The target is a DNA-packaging protein from Bacillus.

Target sequence: MKISLDEAKQYLRIDGSEDDDILTSFIVAAEEYLKDAGVTNTQAERYKIAVMILVTEWYENRGVSRVSDKASYSLQSLILQLR

Starting antibody Fv, numbered sequentially along each chain: VH: QVQLVQSGAEVKKPGASVKVSCKAFGYNFTAYIMHWVRQAPGQGLEWVGWIGLYMGVARYAQKFQGRVTMTRDTSISTAYMELSRLRSDDTAVYYCARPSYYSSRGIGSWGQGTMVTVSS VL: DIQMTQSPSSVSASVGDRVTIACQASQYISDYLNWYQQRPGKAPQLLIYKATSLQSGVPSRFSGSGSGTDFTLTINSLQPEDFATYYCQQLDIYSGTFGGGTKLEIK

In silico complex, binder last:
């Protein structure tokens, strides 16, 4: 399932374009992270949610490479559903 | 003012590798992605891929998957594209290019190009 | 991968003419379509992004139209500096396929 930059900006409520390239990189990095975690069902809407959890975490905590405990719990549940 | 300065022309034999560099000036290097686009002599433009300069993740056109590697060195604001197992049809001018400030939808700033010639 | 078909492959025109160039995507691409100008021996320059948005510094005689699969670049009142090759490009986060190009030559 393709994820658009516009979808990510709507999810994060971003109006400008100054972070477009960073967000683009985060979307691709999130998809790679989920693939490495064993996700195979990329066509479900829950896949988009999993991507957006990661993008949101990295965008809000720029310079931090780990996922928060709360986001990790929600993400683990989605990963199990999408395998 | 945005400026992208690429490394000089290269002549390679089939089967070798080439690594082209692209040094960026006049903007926050890691805030943008970097595209690579090539053009064989007398031919059209062909997109090779992009690299995110903040995280170092990359996306490649399927045609180049497995032969191209894009990297960067943020300490010197330089992006790299390496193409391996060269063939004669890889002879082209290779451009680095940065998206427009107002939209990642378009590629607004281009390097001068690097000619790579692959011949026996 | 998405294919981009550009027509015509070349066109001859005179200064002052109106020229249109067509670009067709093999699948729906919304407005993820750009237009570039390339003069001989030079790097490409962005003219239009997001199908219809004029890049800063580009003269208003250039305009883009279309969405979905069919797109058009229009050059009104052709100037001597407009004789160049024009490319369309589909560009999203996953790919950036170029059309084959249209060479605009002076008659």
């Amino acid at each position: 399932m393709k994820i658009s930059l516009d979808e990510a900006k709507q999810y994060l409520r971003i109006d400008g374009s100054e972070d477009d390239d960073i967000l683009t990189s985060f979307i691709v990095a999130a998809e790679e992270y989920l693939k490495d975690a064993g996700v195979t069902n990329t066509q479900a809407e829950r896949y988009k949610i999993a991507v957006m959890i990661l993008v949101t975490e990295w965008y809000e905590n720029r310079g931090v490479s780990r996922v928060s405990d709360k986001a990790s719990y929600s993400l683990q549940s989605l990963i199990l559903q999408l395998r | 003012q945005v400026q992208l300065v690429q490394s000089g022309a290269e002549v390679k034999k089939p089967g070798a590798s080439v690594k082209v560099s692209c040094k960026a000036f006049g903007y926050n290097f890691t805030a943008y992605i970097m595209h690579w686009v090539r053009q064989a002599p007398g031919q059209g433009l062909e997109w090779v891929g992009w690299i995110g300069l903040y995280m170092g993740v990359a996306r490649y056109a399927q045609k180049f998957q497995g032969r191209v590697t894009m990297t960067r060195d943020t300490s010197i604001s330089t992006a790299y594209m390496e193409l391996s197992r060269l063939r004669s049809d890889d002879t082209a001018v290779y451009y680095c290019a940065r998206p427009s400030y107002y939209s990642s939808r378009g590629i607004g700033s281009w390097g001068q190009g690097t000619m790579v010639t692959v011949s026996s | 991968d998405i294919q981009m078909t550009q027509s015509p492959s070349s066109v001859s025109a005179s200064v002052g003419d109106r020229v249109t160039i067509a670009c067709q995507a093999s699948q729906y691409i919304s407005d993820y379509l750009n237009w570039y100008q390339q003069r001989p021996g030079k790097a490409p320059q962005l003219l239009i992004y997001k199908a219809t948005s004029l890049q800063s510094g580009v003269p208003s005689r250039f305009s883009g139209s279309g969405s979905g699969t069919d797109f058009t670049l229009t050059i009104n009142s052709l100037q001597p500096e407009d004789f160049a090759t024009y490319y369309c490009q589909q560009l999203d986060i996953y790919s950036g396929t170029f059309g084959g190009g249209t060479k605009l030559e002076i008659k």

All structures and binding changes described here are computational predictions, not measurements.

## Variant 1: H:I33L

The heavy-chain (H:) substitution H:I33L, in CDR-H1, is predicted to improve binding. Like isoleucine, leucine lies against target D21 and hydrogen-bonds to it through the backbone, but it also reaches T24 (target residues carry no prefix). Branching farther from the backbone may fit this helical surface better. The variant becomes the parent sequence.

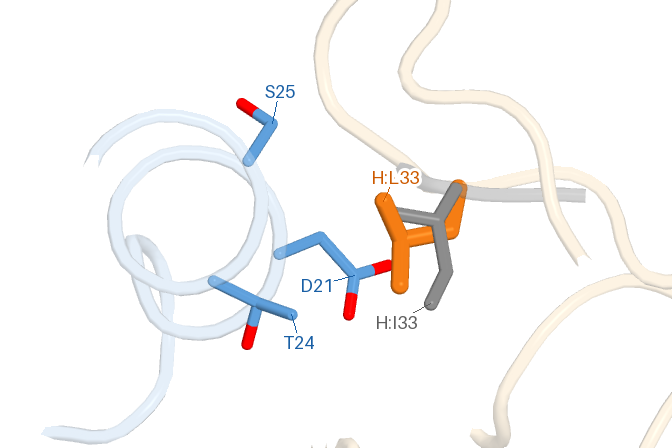
H:I33L, with the old side chain in gray, the new one in orange, and target D21, T24 and S25 in blue. Dashes in these pictures mark polar contacts in a single prediction; the text goes by what most predictions agree on, which may be fewer bonds.

## Variant 2: H:W50F

Predicted binding is stronger with H:W50F in CDR-H2. Phenylalanine keeps the tryptophan's contacts with T24 and V28 and gives up S25. H:M55 now meets S25 through packing and a backbone hydrogen bond, and H:V57 reaches E32. The smaller ring plausibly lets the loop settle against the helix. H:W50F is carried forward.

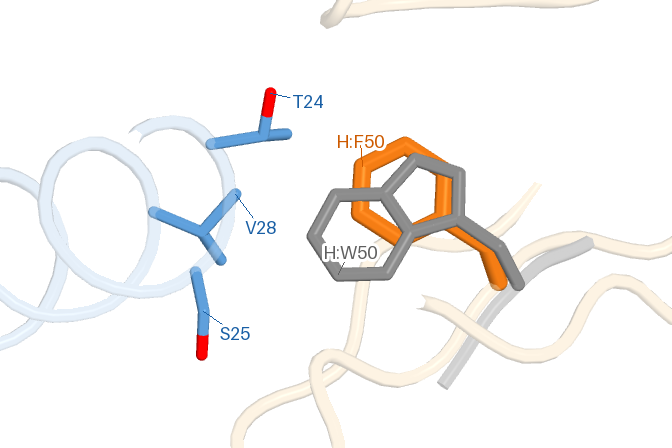
H:W50F beside target T24, S25 and V28.

## Variant 3: L:I93Q

The light-chain (L:) substitution L:I93Q, in CDR-L3, is predicted to be highly damaging. Isoleucine rests on T24 and I27, whereas glutamine trades that packing for a hydrogen bond to the I3 backbone. The polar bond apparently cannot replace the nonpolar contact, and isoleucine stays.

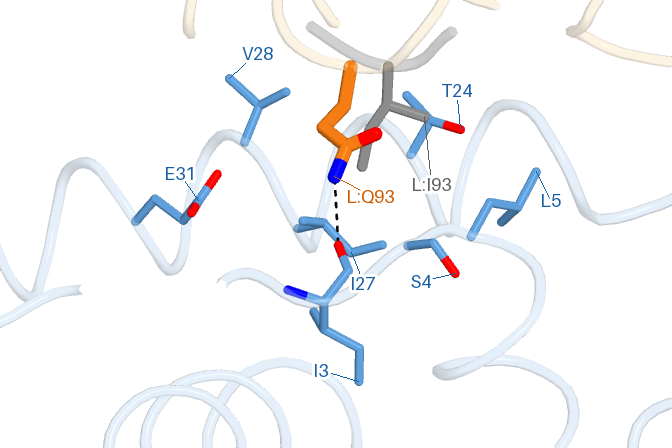
L:I93Q with nearby target residues, including I3, T24 and I27.

## Variant 4: H:P99N/L:Y94V

The pair H:P99N/L:Y94V comes out far behind in the prediction. In the parent sequence, H:P99 of CDR-H3 contacts D21, while L:Y94 of CDR-L3 lies against K2 and E31 and hydrogen-bonds to E31 and the I3 backbone. The variant cannot be placed reliably, so its contacts are unknown. Valine lacks tyrosine's reach and hydroxyl, but either substitution could be responsible, and neither is kept.

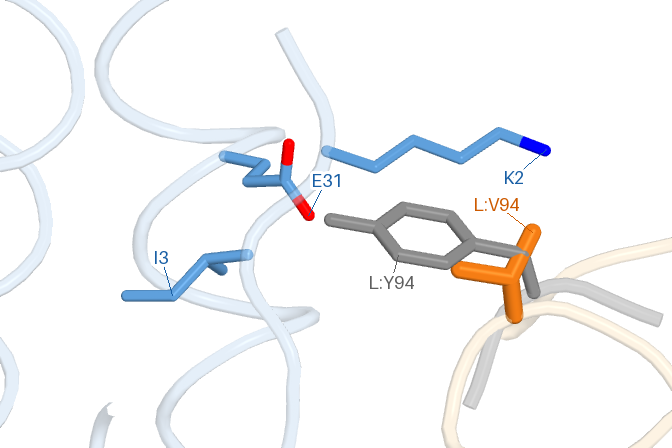
L:Y94V overlaid on the parent pose, with target K2, I3 and E31.

## Variant 5: H:G52K/H:V57A

The calculation strongly disfavors H:G52K/H:V57A in CDR-H2. In the parent sequence, H:G52 only grazes S25, and H:V57 covers V28, A29 and E32. No dependable binding geometry emerges for the variant. Lysine may crowd the helix while alanine removes useful packing, although these effects cannot be separated. Both are dropped.

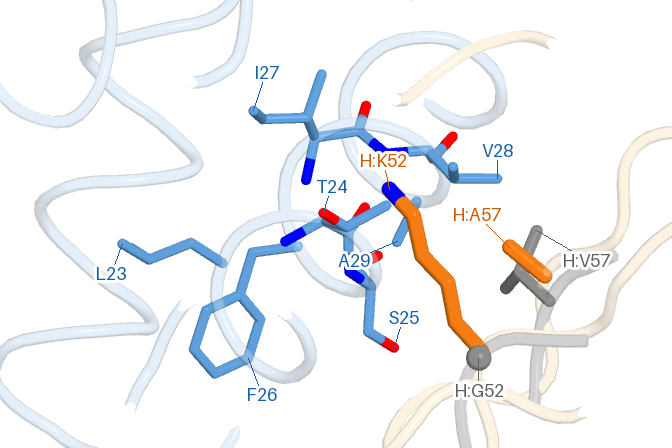
H:G52K/H:V57A superimposed on the parent pose, along target residues L23 to A29.

## Variant 6: H:A31N/L:I93P

Together, H:A31N/L:I93P are predicted to impair binding. Position H:31 in CDR-H1 remains at the fringe of D21 and I22, and proline at L:93 still contacts T24 and I27. Elsewhere, H:M55 loses its hold on S25 and L:D31 approaches the similarly charged D6. These changes may outweigh new contacts of H:L33 with S25 and L:Y32 with the D6 backbone. The parent sequence is unchanged.

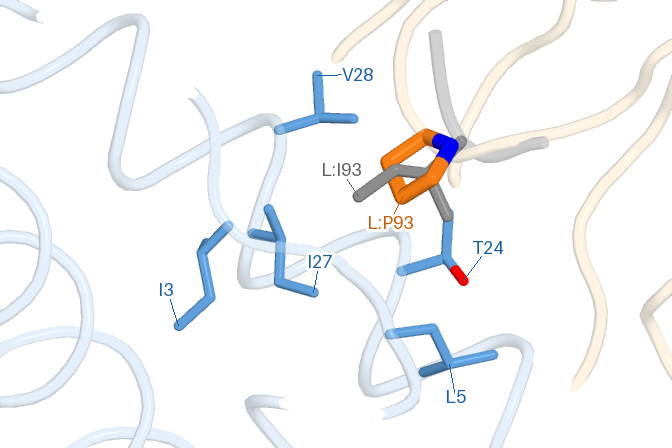
L:I93P among target I3, L5, T24, I27 and V28.

## Variant 7: H:G52A/L:Y32N

The combination H:G52A/L:Y32N is predicted to be advantageous. Alanine sets a methyl group against S25, which glycine hardly reaches. In CDR-L1, asparagine gives up the tyrosine's hydrogen bond to D6 and makes no lasting target contact, while H:R105 forms a salt bridge with D6. H:V57 gains packing on S25, although H:Y32 and H:P99 lose theirs on D21, as does H:M55 on target W58. Filling a small gap at S25 may help, but neither substitution is tested alone. Both enter the parent sequence.

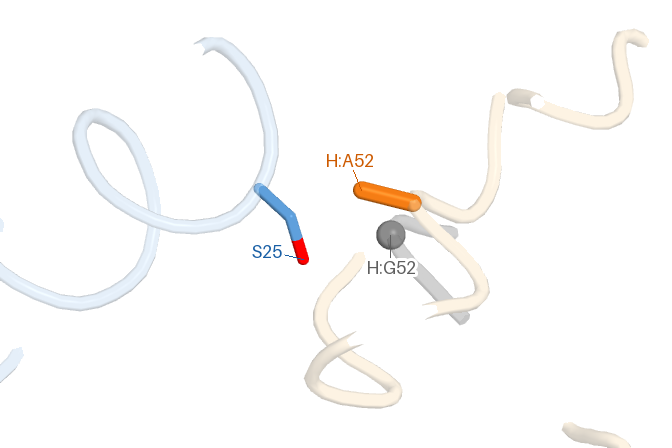
H:G52A next to target S25.

## Variant 8: H:M55T/L:Y94D

Predicted binding is much weaker with H:M55T/L:Y94D. In CDR-H2, threonine still touches S25 and A29 but loses methionine's contact with F26 and the backbone hydrogen bond to S25. Aspartate at L:94 pairs with K2, yet forfeits the hydrogen bonds to I3 and E31 and brings negative charge close to E31. Lost contacts and repulsion probably outweigh the gains, which include a salt bridge from H:R59 to E32. The pair is not retained.

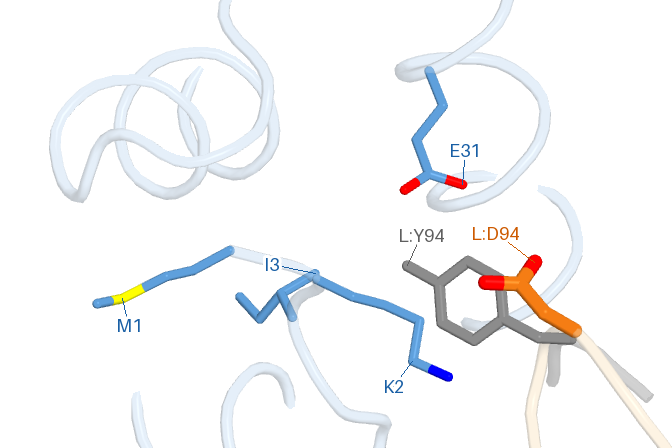
L:Y94D with target M1, K2, I3 and E31.

## Variant 9: H:R105E

The charge reversal H:R105E in CDR-H3 is predicted to be tolerated, with little net change. The salt bridge to D6 disappears, glutamate sits near the acidic D20, and H:S104 lets go of D20, while L:I93 gains contact with target L5. These mostly unfavorable changes do not explain the neutral result. Arginine is kept.

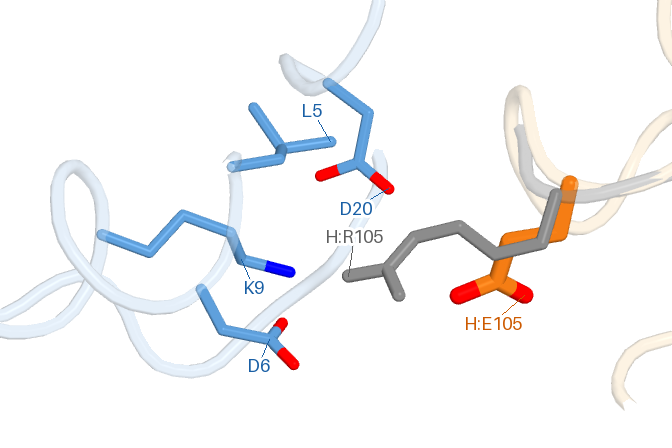
H:R105E near target L5, D6, K9 and D20.

## Variant 10: H:A58S

H:A58S comes out about level with the parent sequence in the prediction. Either side chain at this CDR-H2 position only skims V28 and E32, so the added hydroxyl seems to have little to engage. Alanine remains.

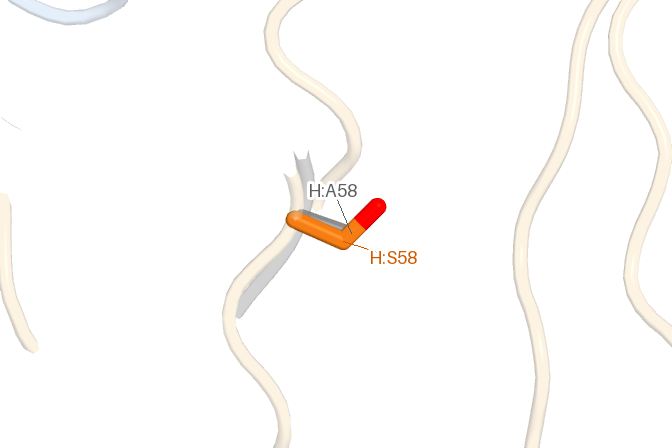
H:A58S, with no target residue near enough to be shown.

## Variant 11: H:A52N

H:A52N is predicted to impair binding severely. Alanine fits against S25, whereas the asparagine variant has no trustworthy modelled position on the target. A space too tight for a larger polar side chain would explain this and agree with the lysine-containing variant 5. The parent sequence keeps alanine.

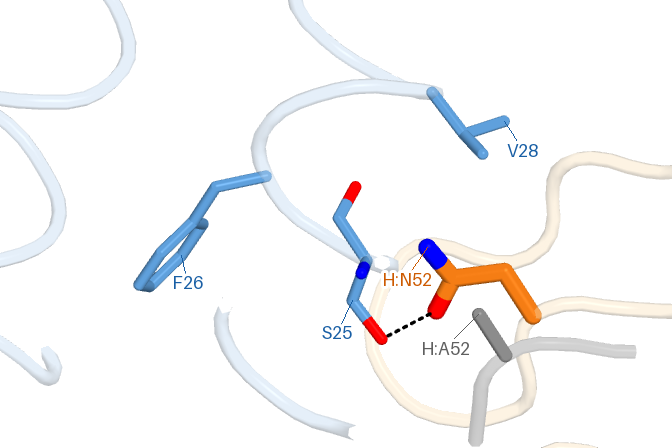
H:A52N with target S25, F26 and V28.

## Variant 12: H:L33N/H:Y54R

The double substitution H:L33N/H:Y54R is disfavored by the calculation. Asparagine preserves the interactions with D21 but loses T24. In CDR-H2, arginine exchanges tyrosine's packing on I22 and F26 for a hydrogen bond to the R62 backbone, and H:F50 also loses V28. Reduced nonpolar contact along the helix is a likely cause, though it cannot be assigned to one substitution. Neither is adopted.

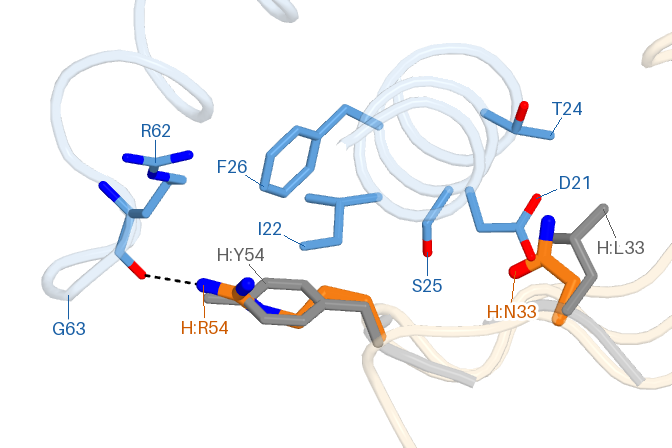
H:L33N/H:Y54R with target residues including D21, I22, T24, F26 and R62.

## Variant 13: L:I93P

On its own, L:I93P falls far behind the parent sequence in the prediction. Proline retains T24 but no longer reaches I27, and H:V57 loses S25 while H:P99 regains D21. Because variant 6 also fares worse despite keeping the I27 contact, proline's constraint on the backbone may matter alongside its shorter reach. Isoleucine is retained.

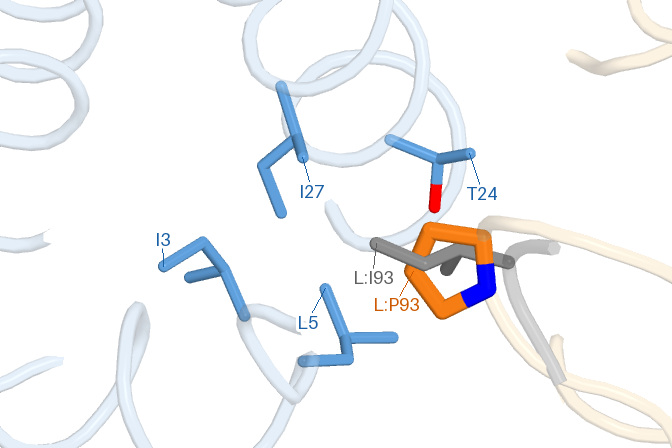
L:I93P beside target I3, L5, T24 and I27.

## Variant 14: H:F50W/H:A52K

H:F50W/H:A52K is predicted to be very damaging. The parent residues sit against T24 and V28 (H:F50) and S25 (H:A52), and enlarging both leaves the modelled complex too uncertain to assign contacts. Crowding against the helix is plausible, given the earlier results at these positions. Both substitutions are discarded.

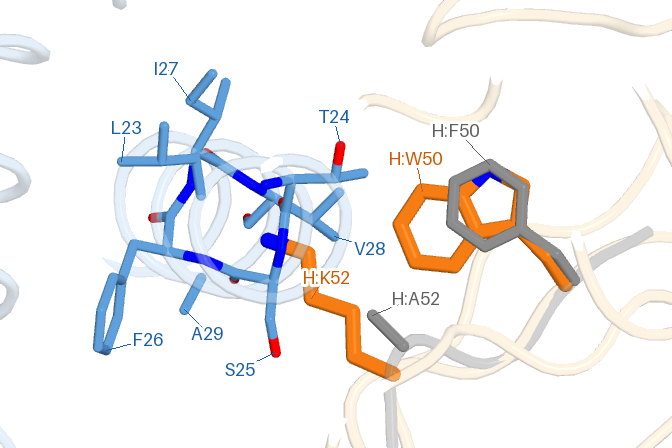
H:F50W/H:A52K laid onto the parent pose, along target residues L23 to A29.

## Variant 15: H:Y32R/H:Y54R

Predicted binding is essentially unchanged by H:Y32R/H:Y54R. In CDR-H1, H:R32 replaces a marginal contact at D21 with packing on S17 and E18, a hydrogen bond to the S17 backbone and a salt bridge to E18. H:R54 leaves I22 and F26 and forms a backbone hydrogen bond to D21. The binder shifts, gaining contacts through H:L53, H:M55 and H:Y102 and losing some through H:L33, H:F50 and H:A52. Gains and losses appear to balance, and the parent sequence stands.

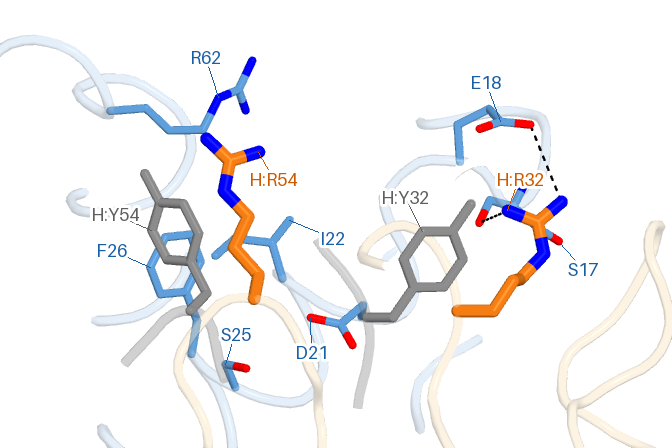
H:Y32R/H:Y54R with target residues including S17, E18, D21, I22 and F26.

## Variant 16: H:F50W

The single reversion H:F50W is strongly disfavored by the calculation. Tryptophan contacts T24 and V28 just as phenylalanine does, but H:M55 loses its backbone hydrogen bond to S25, H:V57 its packing on E32, and H:R59 its salt bridge with E31. As variant 2 suggests, the larger ring may hold the rest of CDR-H2 away from the helix. Phenylalanine stays.

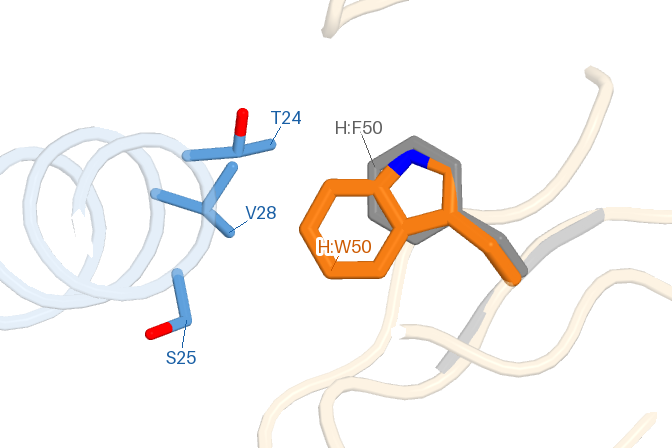
H:F50W against target T24, S25 and V28.

## Variant 17: H:Y54F

H:Y54F is predicted to be neutral. Phenylalanine preserves the ring's contacts with I22 and F26, suggesting that the hydroxyl is dispensable. The contacts of H:S104 with D20 and H:R105 with D6 are lost at no evident cost, as in variant 9. Tyrosine is kept.

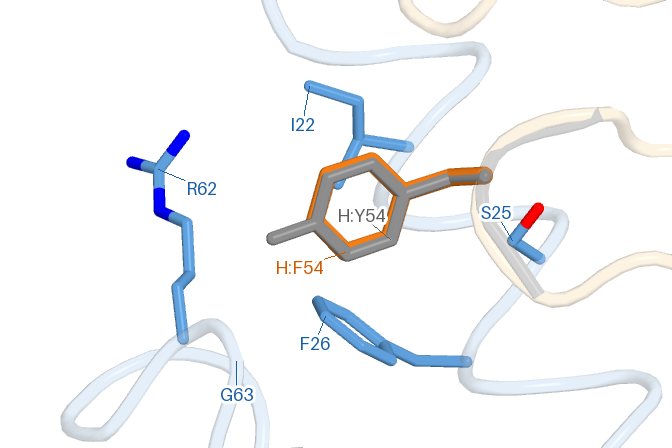
H:Y54F with target I22, S25, F26, R62 and G63.

## Final design and target preferences

The best design is variant 7, which carries H:I33L/H:W50F/H:G52A/L:Y32N relative to the start. Its predicted binding is much stronger than that of the starting Fv, and its interface is modelled with moderate confidence.

Final sequence: VH: QVQLVQSGAEVKKPGASVKVSCKAFGYNFTAYLMHWVRQAPGQGLEWVGFIALYMGVARYAQKFQGRVTMTRDTSISTAYMELSRLRSDDTAVYYCARPSYYSSRGIGSWGQGTMVTVSS VL: DIQMTQSPSSVSASVGDRVTIACQASQYISDNLNWYQQRPGKAPQLLIYKATSLQSGVPSRFSGSGSGTDFTLTINSLQPEDFATYYCQQLDIYSGTFGGGTKLEIK

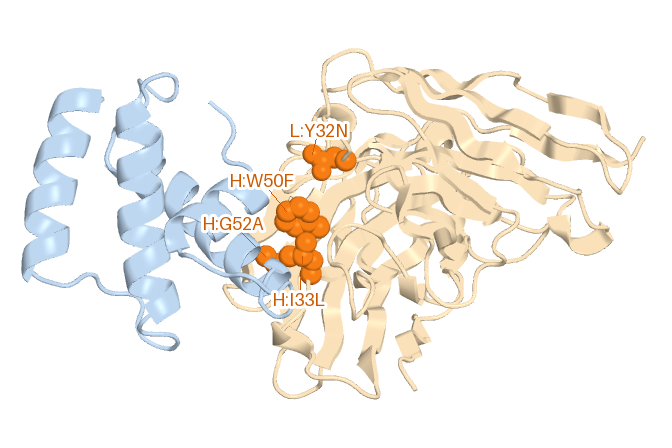
The final complex, with the target in pale blue, the binder in pale orange and side chains that differ from the start as orange spheres.

The predictions favor close, largely nonpolar packing along the target helix from D21 to E32. On the heavy chain, this means leucine at H:33 against D21 and T24, phenylalanine at H:50 against T24 and V28, and a small residue such as alanine at H:52 facing S25. Either tyrosine or phenylalanine at H:54 covers I22 and F26. On the light chain, isoleucine at L:93 suits T24 and I27. The hydrophobic H:M55 and H:V57, and L:Y94 with its ring and hydrogen bonds to I3 and E31, also appear worth preserving, although they are altered only in double substitutions.

The calculation is more forgiving of serine at H:58 and glutamate at H:105, and accepts arginine at H:54 when paired with arginine at H:32. It disfavors tryptophan at H:50, asparagine or lysine-containing variants at H:52, and glutamine or proline at L:93. In these predictions, an isolated new hydrogen bond or salt bridge is generally a poor exchange for a snug fit against the helix.